Student: The target is UPF0102 protein EDF46_0786, from Actinomycetes.

Target sequence: MTEDRTHSSPDRGSSPDRGSRLELGAAGEEIAAEYLRECGYRVLARNWRCPEGEIDIVVADDDWVVVVEVKTRSSHAAGHPFESVTPTKLARLRRLTGAWARENPREGSRLRVDAVAVTVAGTAPPTVEHLENVA

Starting nanobody, numbered sequentially: QVQLQESGGGLVQAGGSLRLSCAVSGIPSSKAATYWYRQAPGKQRELVAIIFTSGFTFYADSAKGRFTISRDNTKNTVYLQMDNLKPEDTAVYYCNASRLLRNYWGQGTQVTVSS

Folding the sequences together gives this model.
Amino acid sequence: MTEDRTHSSPDRGSSPDRGSRLELGAAGEEIAAEYLRECGYRVLARNWRCPEGEIDIVVADDDWVVVVEVKTRSSHAAGHPFESVTPTKLARLRRLTGAWARENPREGSRLRVDAVAVTVAGTAPPTVEHLENVA
Amino acid sequence: QVQLQESGGGLVQAGGSLRLSCAVSGIPSSKAATYWYRQAPGKQRELVAIIFTSGFTFYADSAKGRFTISRDNTKNTVYLQMDNLKPEDTAVYYCNASRLLRNYWGQGTQVTVSS
């Protein structure tokens, strides 16, 4: 294993650039948050953590508290942007939503889980796809 | 009606600096994310920098460490400070405002960096 020569310098040839991936994800989350505010929601929390996991964004209006899962990609590659929204992942999102609600009670509000896919291609303005009530 | 007008382009020697301005009208600059793009002759347009309504900023790799995006809400203007300019930075620079899933473009300002 010639790890010393290939591991010390290479960027995209050996492993993903973790800093660039984190920056892209952060930009995608900002885009999603701005989109949700434009839809009329208030942002209550971002990157909220509990023992069961992390919620990307929590928003609310007068009627709803919405837990939002954000997916960010850098291209319009083939495949539906929400193909990774599996029953197992939805069950996890529902548990996280319950955890949020227990720690942040809000009378009169219903709970919902949404997914937001953001594409930041770099050659055109970002695009947003929003699927309501996925769980 | 939302309108964007870029200014501040021109001819500059390599290693020099320019500050581009994107004057925003029709909406407060605080209520739209503003993007800087550039397009060199014969190349695809490419993202340079973003400033979000939150104040969070994002830079393309080609801009990191040399360019700074900022916003002055009292002047309703977004700036791109470009330092240590290189001939490769020669392009038409465009600002874009994104609001309500609509994109508004300026007409662009030419930046030419001579060696």

Every structure and binding outcome here comes from computation, not measurement.

What does F56W do?

Tutor: This mutant is expected to be a far weaker binder. In the parent, our starting design, Phe56 in CDR2 lies against the target's Ala26 and Glu30. With tryptophan, no reliable binding arrangement emerges, perhaps because the larger ring cannot fit there.

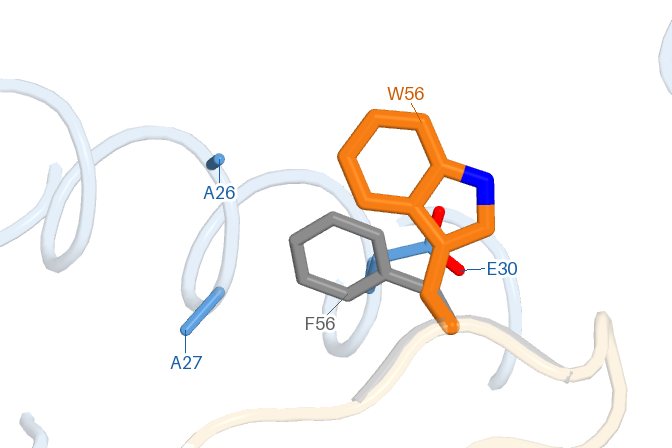
F56W laid onto the parent's pose near Ala26, Ala27 and Glu30, with the old side chain gray, the new one orange and target residues blue. Throughout, dashed lines are the polar contacts of just the one model drawn; the discussion ignores those that don't recur across predictions.

Student: What about T53F, in the same loop?

Tutor: It is predicted to impair binding severely. Thr53 touches the target's Glu34 and hydrogen-bonds to it through both backbone and side chain. The mutant's placement is uncertain, but phenylalanine removes the hydroxyl and brings a bulky, oily ring to a carboxylate, a likely mismatch.

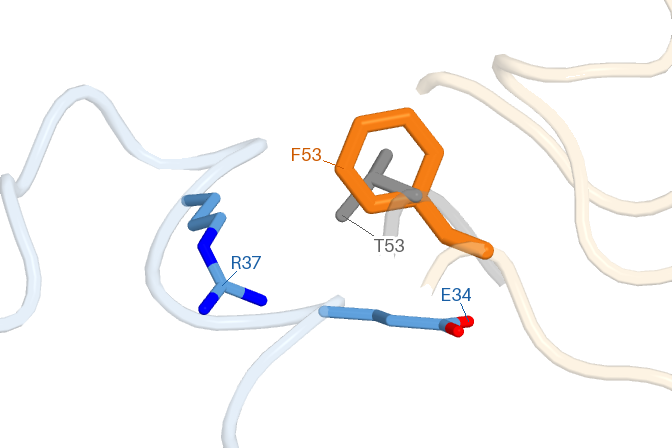
T53F with the target's Glu34 and Arg37.

Student: And R99M, in CDR3?

Tutor: That is inferior by the score. Arginine and methionine both only graze the target's Glu38, so direct contacts don't explain it. Losing a positive charge near an acidic surface may contribute.

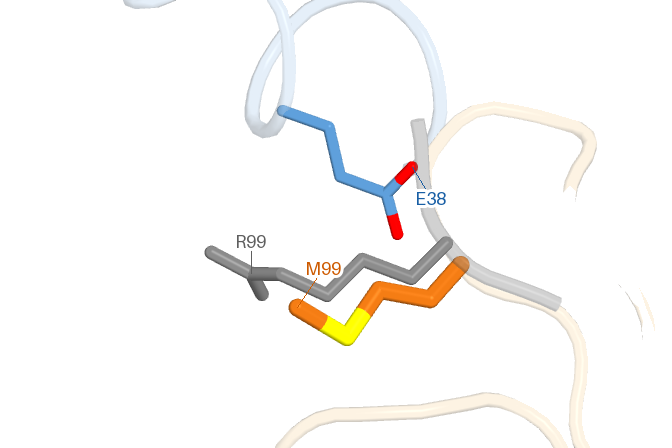
R99M beside the target's Glu38.

Student: Suppose F52L, S98A and R99S come together?

Tutor: The prediction is a much weaker binder. Phe52 in CDR2 rests on the target's Ala27, Glu30, Ile31 and Glu34, whereas Ser98 and Arg99 in CDR3 just brush Glu38. The mutant has no trustworthy docking position. Losing the ring is a plausible cause, but the three edits cannot be separated.

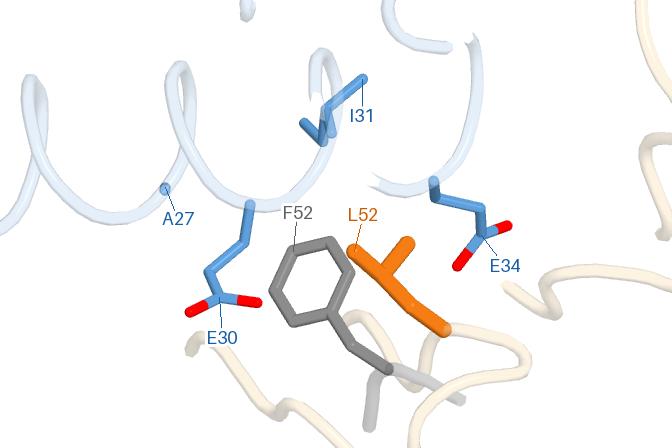
F52L with the target's Ala27, Glu30, Ile31 and Glu34.

Student: How does F58Y fare?

Tutor: It is predicted to improve binding, and becomes the parent. At this CDR2 position, either ring lies on the target's Glu23, Leu24 and Ala27. The hydroxyl may suit the partly polar surroundings, though no new contact accounts for the gain.

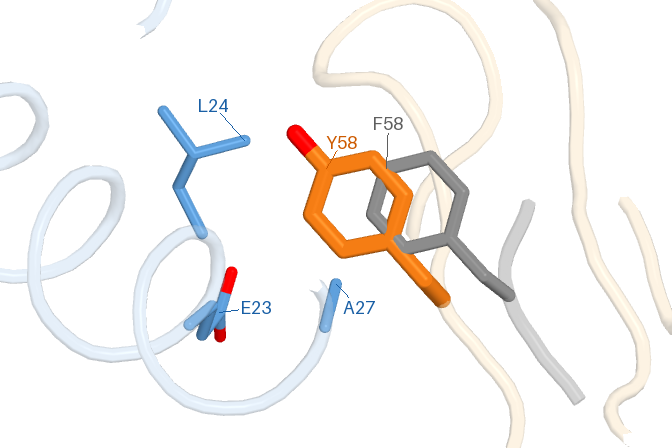
F58Y against the target's Glu23, Leu24 and Ala27.

Student: What happens with F56K?

Tutor: This mutant is superior by the score, so Lys56 is carried forward. Where phenylalanine touched the target's Ala26 and Glu30, lysine lies along Leu22 and Glu30 and forms a salt bridge with the latter, despite the like charge of the target's Arg46 nearby.

The nanobody also shifts. Its Phe52 reaches the target's Leu22, and its Thr57 makes backbone-to-backbone hydrogen bonds with the target's Ser20 and Leu22. The benefit could come from this rearrangement as much as from the charge.

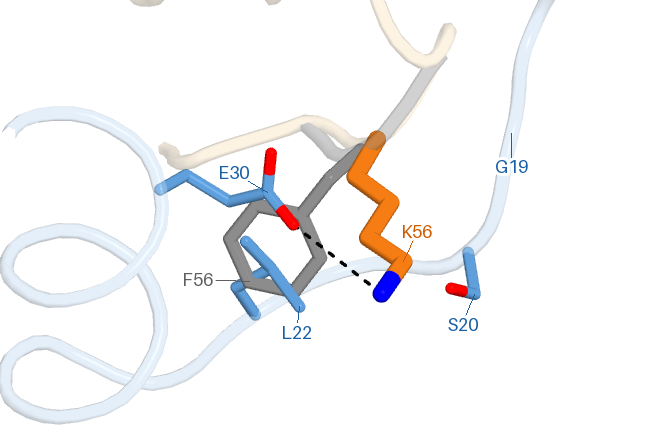
F56K near the target's Gly19, Ser20, Leu22 and Glu30, with the old binder laid onto the new pose.

Student: And A33S, in CDR1?

Tutor: We expect a stronger binder, and the edit joins the parent. Alanine hardly reaches the target's Glu34, but serine hydrogen-bonds to it. The binder's Phe52 and Thr53 lose their packing against that glutamate, so the added polar partner appears to be worth the trade.

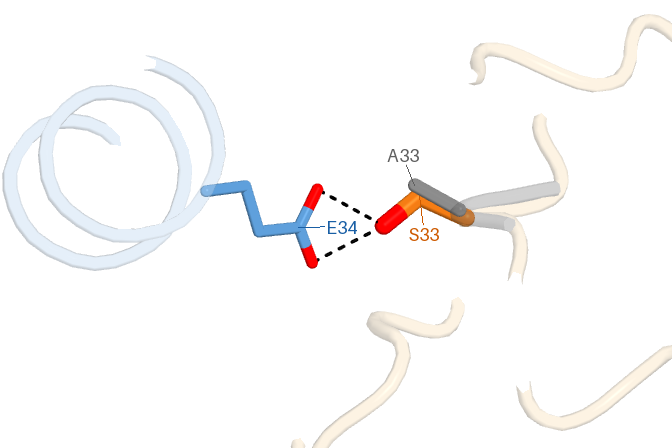
A33S beside the target's Glu34.

Student: Does N103H change anything?

Tutor: By the score it is level with the parent, which stays. Both asparagine and histidine at this CDR3 position rest on the target's Pro125. The binder's Phe52 regains contact with Glu34, without evident benefit.

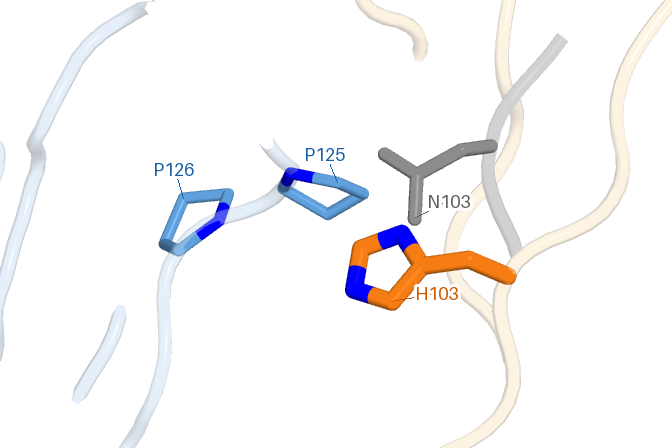
N103H with the target's Pro125 and Pro126.

Student: What does R99H do?

Tutor: Predicted binding is about the same, so Arg99 remains. Histidine skims the target's Glu38 as arginine does, and the binder's Leu101 now packs against that residue. Histidine is often uncharged, so its advantage over methionine may be polarity, although the parents differ.

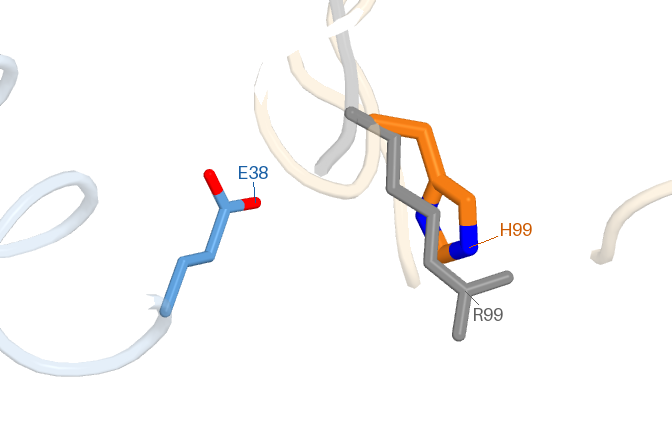
R99H near the target's Glu38, with the old binder laid onto the new pose.

Student: And next door, L100M?

Tutor: It is expected to bind about as well as the parent and is not kept. Leu100 hydrogen-bonds to the target's Glu38 through its backbone, which methionine can do too. Methionine adds some packing on that glutamate, apparently of little value.

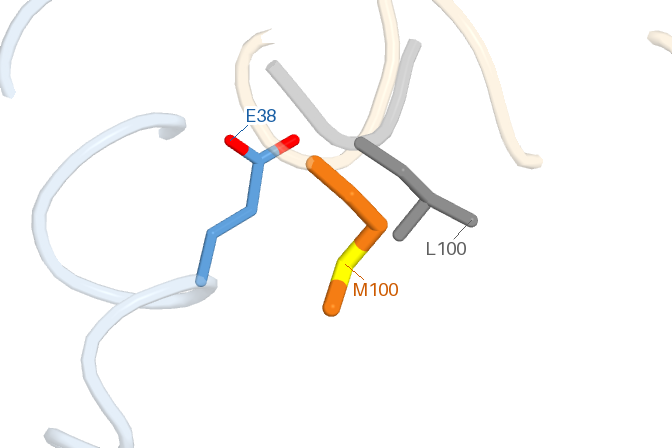
L100M beside the target's Glu38.

Student: What about K31S?

Tutor: The score puts it on a par with the parent, so Lys31 stays. Neither side chain at this CDR1 position holds a lasting contact with the target, which may be why the charge is dispensable.

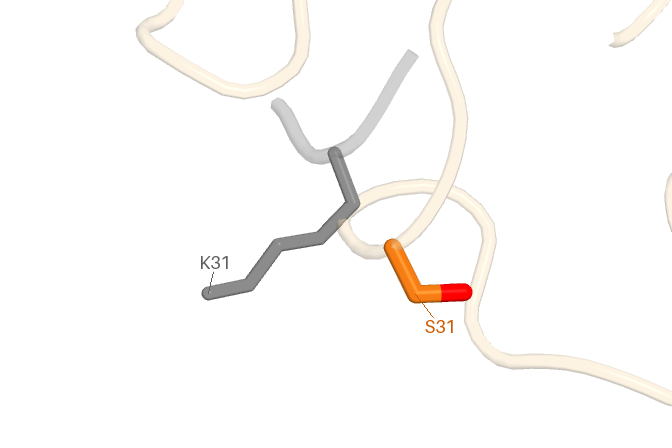
K31S, with no target residue close enough to draw.

Student: And S29A, also in CDR1?

Tutor: It leaves predicted binding essentially unchanged, and the parent stands. The nanobody settles in a different pose, but neither serine nor alanine consistently engages the target.

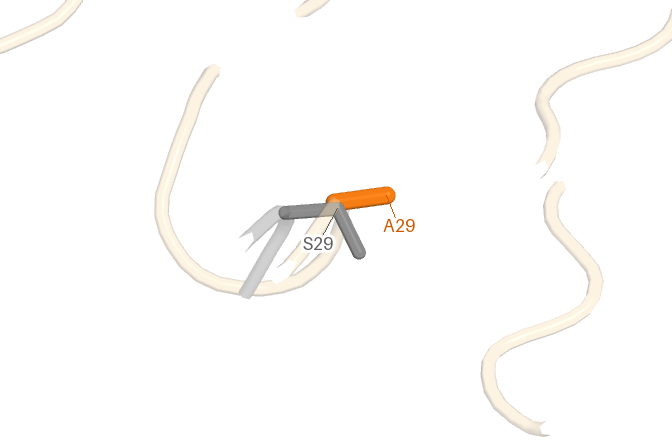
S29A, with no target residue within drawing range.

Student: How do G55Q, Y59F and L101F fare together?

Tutor: They are predicted to improve binding, and all three enter the parent. In CDR2, Gly55 grazes the target's Arg18, while glutamine finds no steady partner. Position 59 rests on the target's Arg21 with or without its hydroxyl.

In CDR3, Leu101 lies against the target's Tyr35 and makes a backbone hydrogen bond to Glu38. Phenylalanine keeps both and also covers Glu38 and Cys39. A broader ring on the end of that helix could help, but no mutant isolates it, so the gain belongs to the trio.

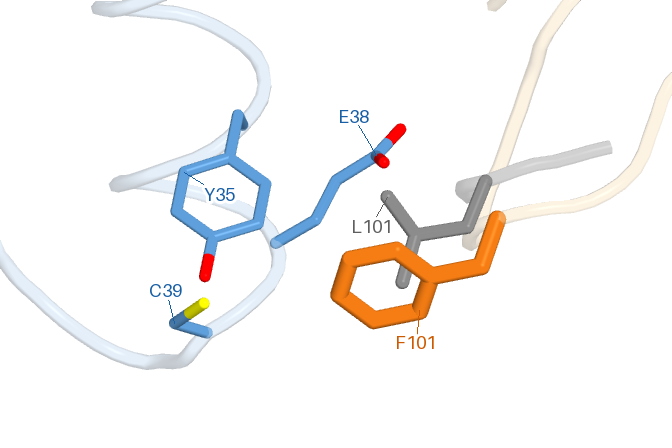
L101F with the target's Tyr35, Glu38 and Cys39.

Student: What is the outcome of F52N?

Tutor: The mutant is far inferior by the score. Phe52 now spans the target's Leu22, Ala27, Glu30 and Ile31, a largely nonpolar patch. Asparagine yields no dependable pose, probably because a short amide cannot cover that surface. The earlier mutant containing Leu52 is consistent with a need for the ring, though it carries other edits.

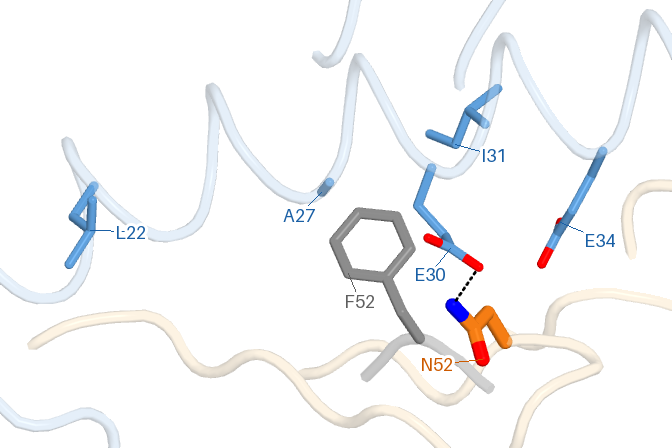
F52N with the target's Leu22, Ala27, Glu30, Ile31 and Glu34.

Student: And R99K?

Tutor: No real change in binding is predicted, so arginine stays. Lysine keeps the charge and the same glancing contact with the target's Glu38. Taken with histidine and methionine, this suggests that polar or basic character matters here more than exact shape.

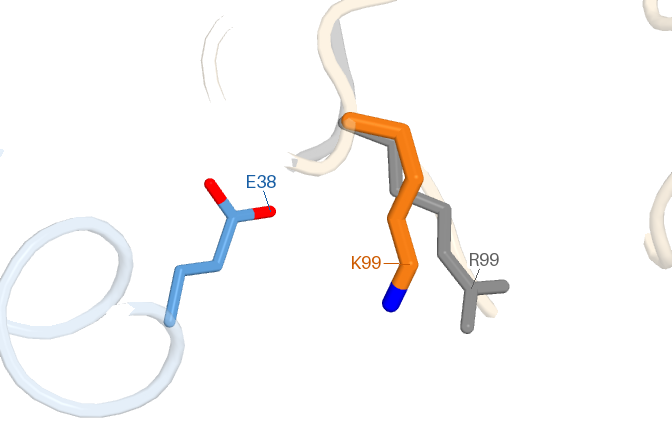
R99K beside the target's Glu38.

Student: What does K56N do?

Tutor: It matches the parent by the score, and Lys56 is retained. Asparagine still touches the target's Leu22, replaces the salt bridge to Glu30 with a hydrogen bond, and adds another to the backbone of Ser20. It also removes the like charge near the target's Arg46. So a salt bridge seems optional: both polar residues can bond to Glu30, as the side chains of phenylalanine and tryptophan do less readily.

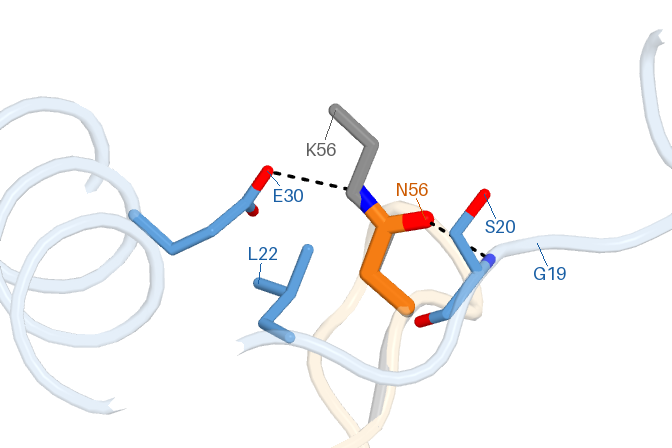
K56N near the target's Gly19, Ser20, Leu22 and Glu30.

Student: And N96Y, at the base of CDR3?

Tutor: We expect a comparable binder, so the parent is unchanged. Asparagine scarcely meets the target's Pro125, and tyrosine packs against it. However, the binder's Asn103 loses its own contact with that proline, so one contact may simply replace another.

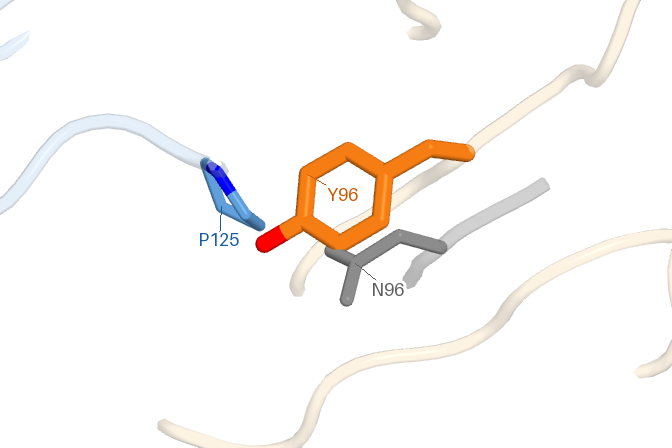
N96Y with the target's Pro125.

Student: Which design comes out best overall?

Tutor: The one carrying A33S, G55Q, F56K, F58Y, Y59F and L101F. It is expected to be a far stronger binder than the start, and its interface is predicted with confidence.

Final sequence: QVQLQESGGGLVQAGGSLRLSCAVSGIPSSKASTYWYRQAPGKQRELVAIIFTSQKTYFADSAKGRFTISRDNTKNTVYLQMDNLKPEDTAVYYCNASRLFRNYWGQGTQVTVSS

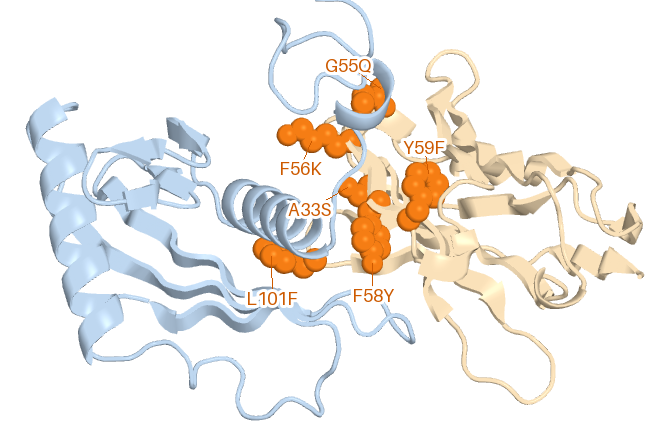
The final complex, with the target pale blue, the binder pale orange and side chains that differ from the start as orange spheres.

Student: So what does this target want from a binder?

Tutor: The predictions favor aromatic rings on the target's helical face, with polar partners for its glutamates. Phe52 covers the patch around the target's Ala27 and Ile31, and tyrosine is preferred to phenylalanine at binder position 58. Phe101 covers the target's Tyr35 and Cys39, though its own contribution is unresolved.

The binder's Ser33 and Thr53 offer hydroxyls to Glu34, while Ser54 and a lysine or asparagine at 56 engage Glu30. Binder position 99, near Glu38, appears to prefer a polar or basic residue.

Other contacts are present but not directly tested. The binder's backbone bonds to the target's Ser20 and Leu22 through Thr57, and to Glu38 through positions 100 and 101. In the framework, Lys64 pairs with the target's Glu23, and Tyr37, Gln44, Arg45, Leu47 and Trp105 hold the target's loop from Gly122 to Pro125.

The predictions argue against bulky rings at binder positions 53 and 56, a small polar residue at 52, and methionine at 99. The substitutions tried at 29, 31, 96, 100 and 103 make little predicted difference, even when they add a contact.